User: A binder has to pay for stripping water from exposed backbone and charged side chains, while also covering the hydrophobic groups between them. My site, on a bacterial SET domain-containing protein, presents all three. How does a nanobody meet those demands?

Target sequence: MNQGAALYIHPGVKVRPCAWGYGVFTDAFIKAGDLIEECHYVKLPRAHSQNPQLQDYVFQLQWAANEAPREGEWVALVLGYGMIYNHAREPNTAYHREVARDLFCYHALRDIHPGEQLCISYGEDWWMSREQGVPA

Starting nanobody: EVQLVESGGRLVRTGGSLRLSCAASGLTSSNYTDSWFRQAPGKEREVVADIYSEVGVTNHADFVKGRFTISRDNAKNTVYLQMNSLKPEDTAVYYCARIDIRSKDEYAHWGQGTQVTVSS

The two are predicted to dock like this:
Amino acid sequence: MNQGAALYIHPGVKVRPCAWGYGVFTDAFIKAGDLIEECHYVKLPRAHSQNPQLQDYVFQLQWAANEAPREGEWVALVLGYGMIYNHAREPNTAYHREVARDLFCYHALRDIHPGEQLCISYGEDWWMSREQGVPA
Amino acid sequence: EVQLVESGGRLVRTGGSLRLSCAASGLTSSNYTDSWFRQAPGKEREVVADIYSEVGVTNHADFVKGRFTISRDNAKNTVYLQMNSLKPEDTAVYYCARIDIRSKDEYAHWGQGTQVTVSS
């Protein structure tokens, strides 16, 4: 009988202050492909995320359980450290959706050495929407 | 653009086996999750299994664990769903989907679906 499983976070991974506020770092070696963190999330309608203070943290969801997919209808507030990972042009970390357990899962794209920041890519559209500012 | 084409759905008897295929074509990013969903008439669409492209990690819904297995052939850009010990409640249209996370937006790509019918 499964009593419930705790979500995983790699024991060497920590949140630390950095130039942009906070970031996710490791005190340990993390091998390429290793799981870093499993995150639950709270979803909310895109219309409820129009607050500029939220726009930089939310993740776009294309999926809602039991619904036809629609672009941009929902956003996710990813829990754990999920909204703390900063961007890098050459990221060492990626996330994916694990649909069956309804999770955001983070993993290493390459070997990550102690002291490194764990960074993801926010995607080209995220940056272009902030840099260009042109109405669609 | 990514196109997904499912095949392999048919009528089978209770206890039987079936393998579904989902052939993907078009430009493939390096960071996506492929999933199988199903929808029975009058019911909500539900996730069956998924597989993450970068590492090959799989997950299966509890109601299919031990009976269904998702897998991927990278050379053919094809995702499979092996279905064993089929039950009448597995009757549904099965859809293949890809969630592309590293593209311009997070895009969901859907196949047209393939009908699986399990007779008593």

Advisor: Single mutations let us examine that one position at a time. Each round compares a variant with the working design, meaning the best one so far. All structures and changes in binding here are computed predictions, not experimental observations. Numbering runs sequentially along each chain and follows no antibody scheme.

User: What does I101P in CDR3 do?

Advisor: I101P is expected to reduce affinity. The isoleucine rests against target strand residues Y95 and H96, whereas the proline variant cannot be placed reliably. Proline has less reach and restricts the backbone, so it may both uncover this surface and distort the loop. I101 stays.

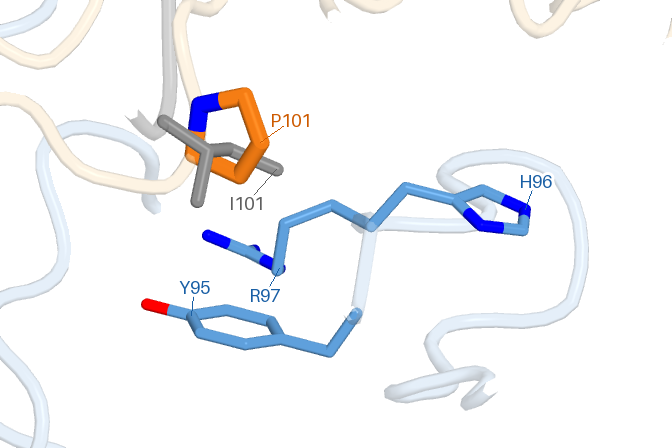
I101P laid onto the earlier design's pose, with the old side chain gray, the new one orange, and target Y95, H96 and R97 blue. Throughout, dashed lines are the polar contacts of just the one model drawn; the discussion ignores those that don't recur across predictions.

User: And A108L, further along that loop?

Advisor: This variant is expected to be a much stronger binder. Alanine touches target Q62, W63 and P69. Leucine keeps the first two, and its backbone hydrogen-bonds to Q62. Elsewhere, binder S103 gains bonds to the backbone of target S121 and Y122, while contacts with target H96 and H107 are lost. The larger hydrophobic group probably covers the tryptophan better and settles CDR3. A108L enters the working design.

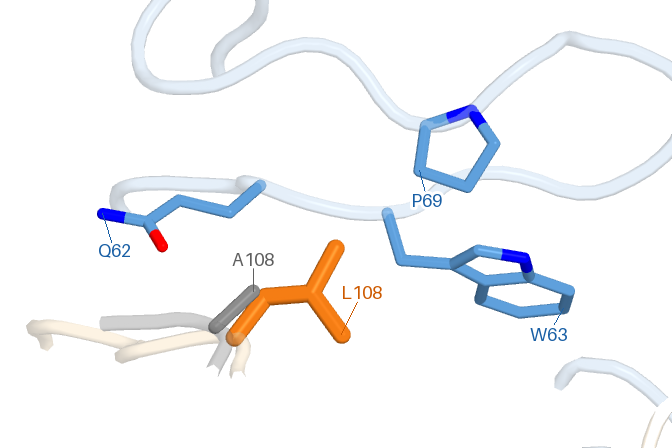
A108L beside target Q62, W63 and P69.

User: What happens with N59W in CDR2?

Advisor: It is expected to reduce affinity sharply. The asparagine lies against target E98 and hydrogen-bonds to it. With tryptophan, no dependable complex emerges, perhaps because the bulky ring cannot fit where the small amide does.

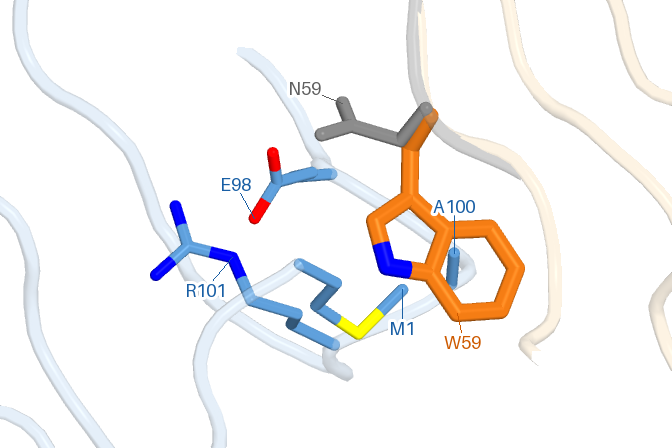
N59W laid onto the earlier design's pose, near target E98, A100 and R101.

User: How does S103R in CDR3 fare?

Advisor: S103R is expected to be a far weaker binder. Serine nestles against a target loop, hydrogen-bonding to the backbone of S121, Y122 and G123. The arginine variant's position is uncertain. A hydroxyl so close to the main chain likely leaves little room for a long, charged replacement.

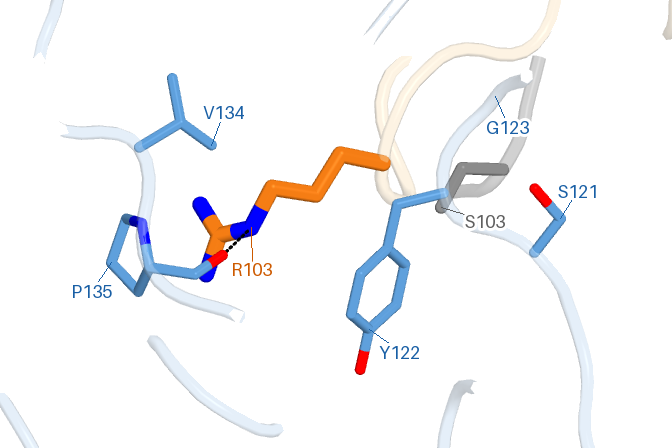
S103R with target S121, Y122 and G123.

User: What about E106Y, also in CDR3?

Advisor: The mutation is expected to reduce affinity greatly. On the target, the glutamate lies along L61 and Q62, bonds to the backbone of Q62 and W63, and forms a salt bridge with R97. Tyrosine yields no trustworthy arrangement, and its rigid ring presumably cannot reproduce that network.

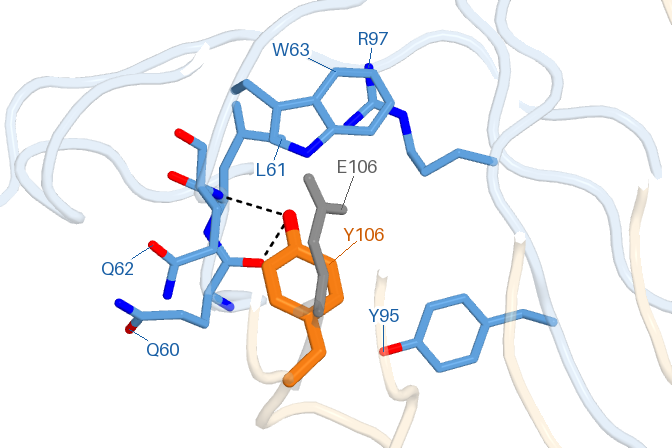
E106Y among target L61, Q62, W63 and R97.

User: Returning to binder position 108, what does L108F do?

Advisor: The result is expected to be a much weaker binder. Phenylalanine still meets target Q62 and W63, but its backbone bonds to the main chain of target A65 in place of Q62. Binder S103 also loses contacts with target S121 and Y122. This suggests that accommodating the ring shifts the rest of CDR3.

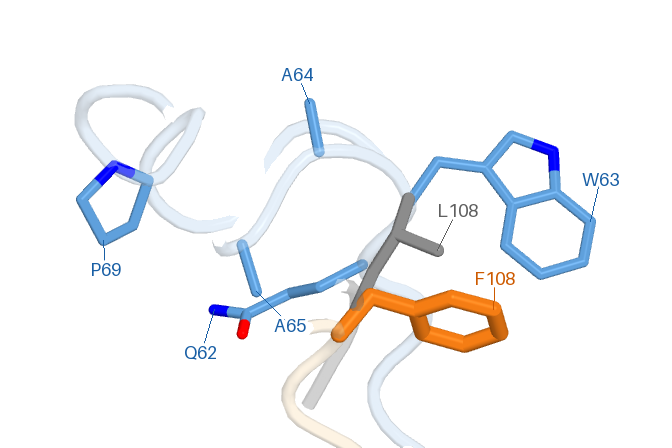
L108F near target Q62, W63 and A65.

User: And L108V?

Advisor: Valine is expected to reduce affinity. It touches target Q62 and W63 as leucine does, but the backbones of binder residues 106 and 108 both lose their bonds to Q62. A new contact between binder D105 and target Q60 evidently does not compensate. Being shorter and branched near the backbone, valine may seat the loop differently. L108 remains.

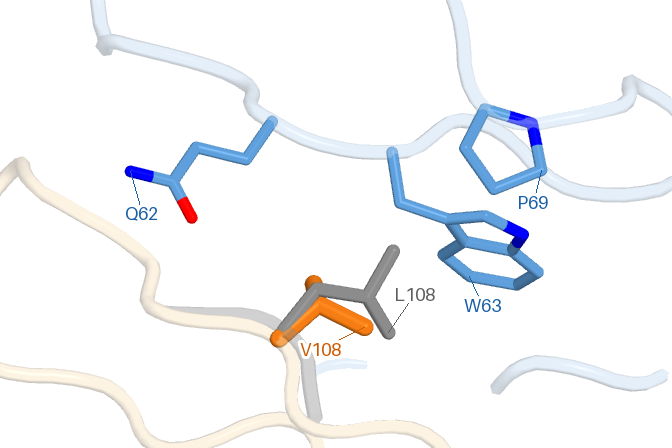
L108V alongside target Q62, W63 and P69.

User: What comes of D50E in CDR2?

Advisor: D50E is expected to be a far weaker binder. Aspartate hydrogen-bonds to the backbone of target V99 and A100 at the start of a helix, a natural site for a carboxylate. Glutamate keeps those bonds but brings its charge close to target E98. Although some contacts appear elsewhere, binder T33, Y52 and S103 lose hydrogen bonds. The extra length plausibly causes both repulsion and a shift in fit.

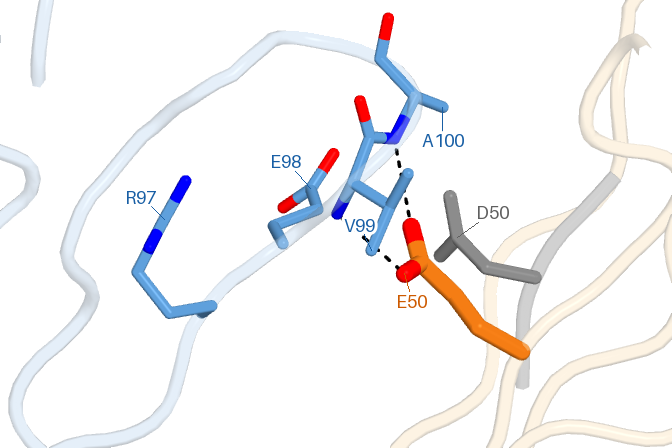
D50E with target E98, V99 and A100.

User: How about I99E in CDR3?

Advisor: This is expected to reduce affinity severely. Isoleucine sits against target W63 and R97, while the glutamate variant has no well-defined placement. Despite the nearby arginine, burying a charge beside the tryptophan probably costs more than any ion pair could repay.

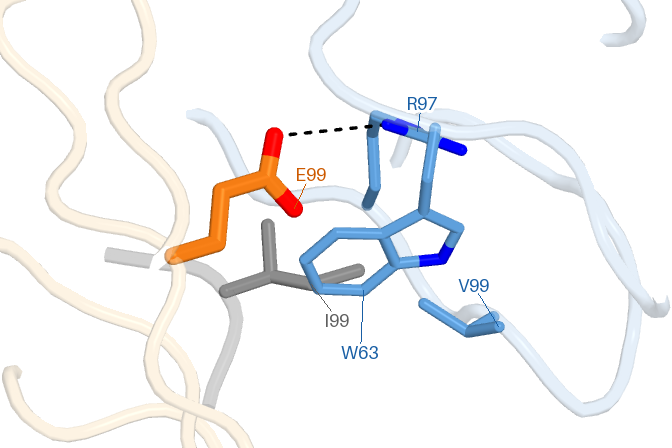
I99E near target W63, R97 and V99.

User: Moving to CDR1, what does N31L do?

Advisor: With leucine, the nanobody is expected to be a much weaker binder. The asparagine hydrogen-bonds to the backbone of target Y95, and the variant finds no convincing orientation. Leucine is similar in size but nonpolar, so it may leave that backbone group without a partner.

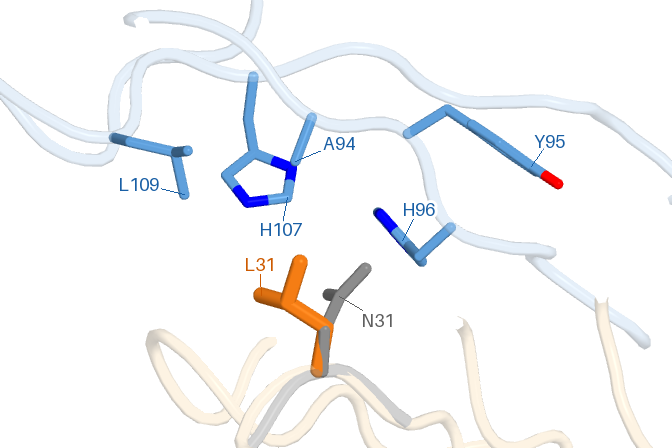
N31L beside target A94, Y95 and H96.

User: What is the outcome for E106Q?

Advisor: Affinity is expected to stay about the same. Glutamine gives up the salt bridge but hydrogen-bonds to target R97 and Y95, touches target L61 and F104, and pairs its backbone with that of target Q60 and Q62. Other contacts come and go across the interface. Taken with the tyrosine result, this suggests that a flexible polar side chain matters more than charge. The working design keeps E106.

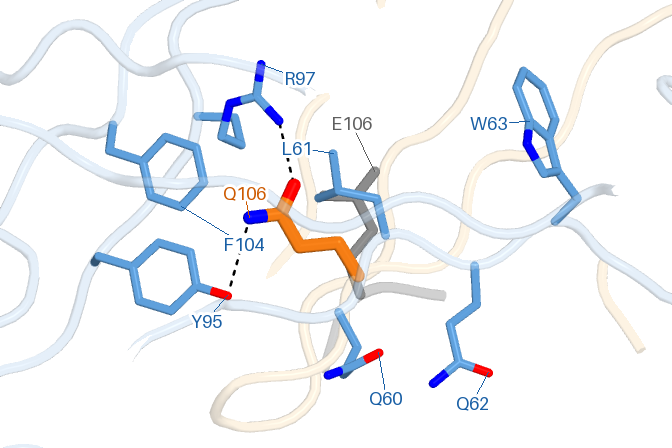
E106Q among target Q60, Q62, Y95 and R97.

User: And T33E in CDR1?

Advisor: T33E is expected to reduce affinity substantially. Threonine hydrogen-bonds to the backbone of target R97, and with glutamate the binding mode is unresolved. A carboxylate cannot donate a hydrogen bond as a hydroxyl can, and it might also be repelled by target E98.

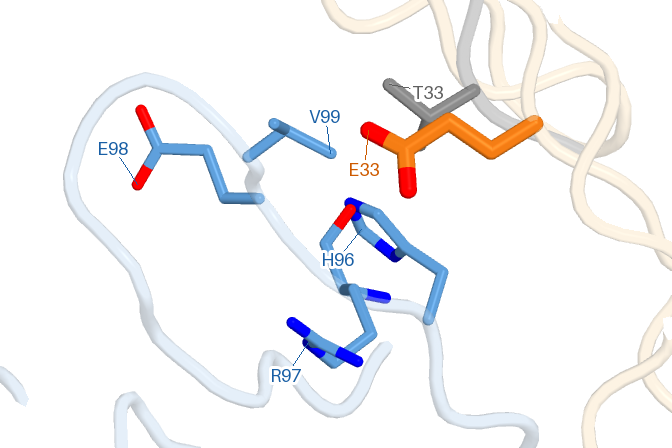
T33E with target H96, R97 and E98.

User: What does L108D change?

Advisor: The variant is expected to be a far weaker binder. Aspartate still touches target Q62 but loses leucine's backbone bond to it and the contact with target W63. Binder F37 and I99 also leave W63, and binder S103 loses its bond to target S121. A charge here seems to break up the hydrophobic cluster around the tryptophan.

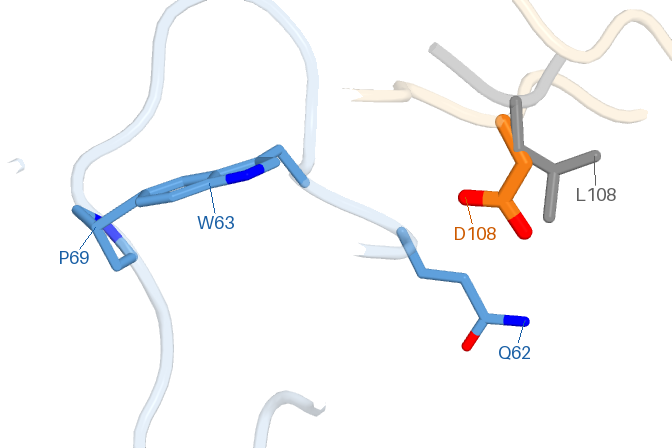
L108D next to target Q62, W63 and P69.

User: Back in CDR1, what about N31S?

Advisor: Serine is expected to reduce affinity sharply. Whereas asparagine bonds to the backbone of target Y95, this variant cannot be positioned with any certainty. Serine is polar but may be too short to make that bond. Together with the leucine result, this suggests that the position needs both polarity and reach.

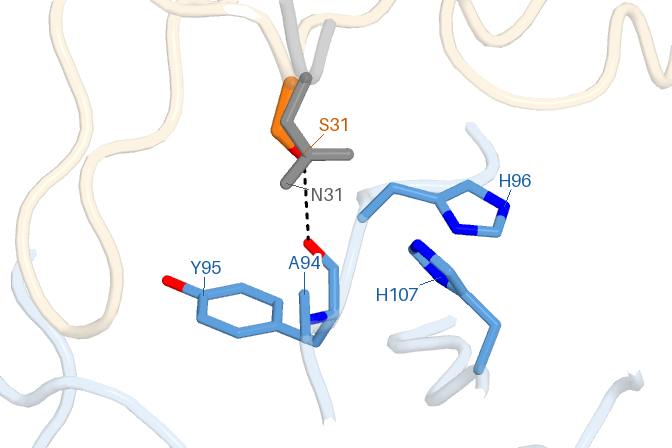
N31S near target A94, Y95 and H96.

User: How does E54L in CDR2 compare?

Advisor: E54L is expected to enhance affinity. Glutamate has no consistent target partner in the working design, and leucine only grazes target A94 and L109. Binder V55 regains target H107, and binder D105 and E106 engage target Q60, though other contacts lapse, including the bond from binder Y52 to H107. Removing an unpaired charge near a nonpolar patch may help, but the contacts do not clearly explain the gain. The mutation is carried forward.

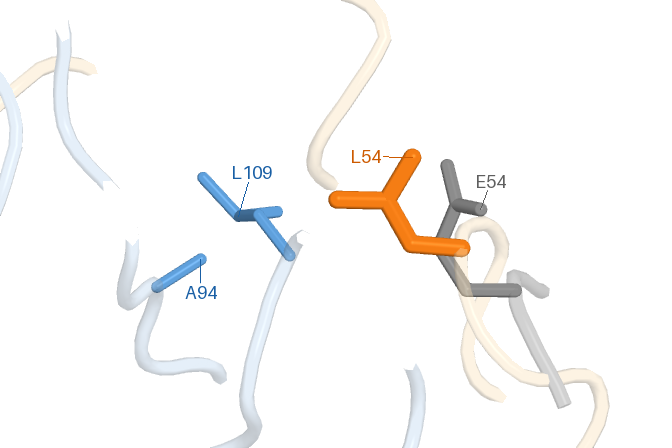
E54L beside target A94 and L109.

User: What does R102Q in CDR3 do?

Advisor: It is expected to leave affinity essentially unchanged. Arginine makes no lasting contact with the target, and glutamine merely brushes target G123. Neither side chain appears to contribute much, and the working design keeps R102.

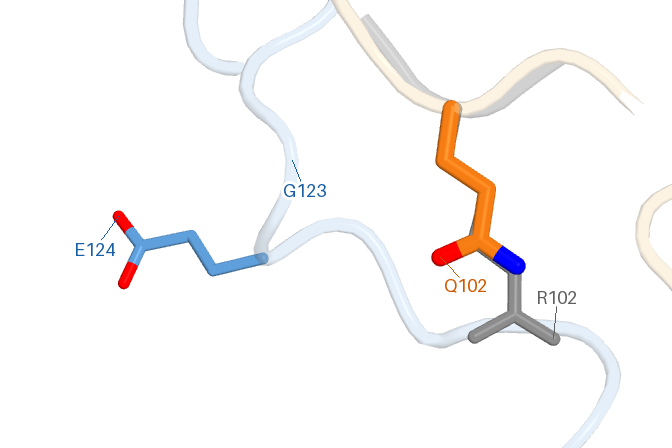
R102Q near target G123 and E124.

User: Which design comes out best overall?

Advisor: The nanobody carrying A108L and E54L, which is expected to be a much stronger binder than the starting one. Its interface is predicted with moderate confidence.

Final nanobody: EVQLVESGGRLVRTGGSLRLSCAASGLTSSNYTDSWFRQAPGKEREVVADIYSLVGVTNHADFVKGRFTISRDNAKNTVYLQMNSLKPEDTAVYYCARIDIRSKDEYLHWGQGTQVTVSS

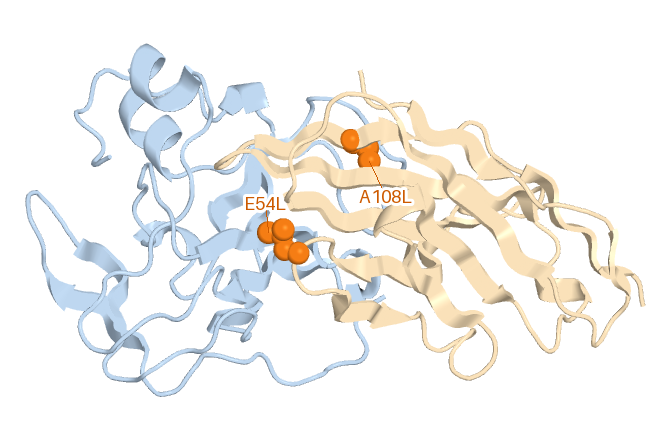
The whole final complex, with the target pale blue, the binder pale orange, and binder L54 and L108 as orange spheres.

User: What does this target want from a binder?

Advisor: The predictions favor hydrophobic cover for target W63, supplied by binder F37, I99 and L108. At position 108, leucine does better than smaller, aromatic or acidic side chains. Binder I101 covers target Y95, and leucine is preferred to glutamate at binder position 54, on the rim.

They also favor compact polar side chains against exposed target backbone: binder N31 at target Y95, T33 at R97, D50 at V99 and A100, and S103 at S121. Binder N59 adds a bond to target E98, and either glutamate or glutamine at binder position 106 can partner target R97.

The changes they disfavor are negative charge beside target W63, proline at binder position 101, and bulky rings at 59 or 106. The binder side chains that bond to target backbone appear to need their length as well as their chemistry, since even one extra methylene at position 50 is expected to reduce affinity greatly.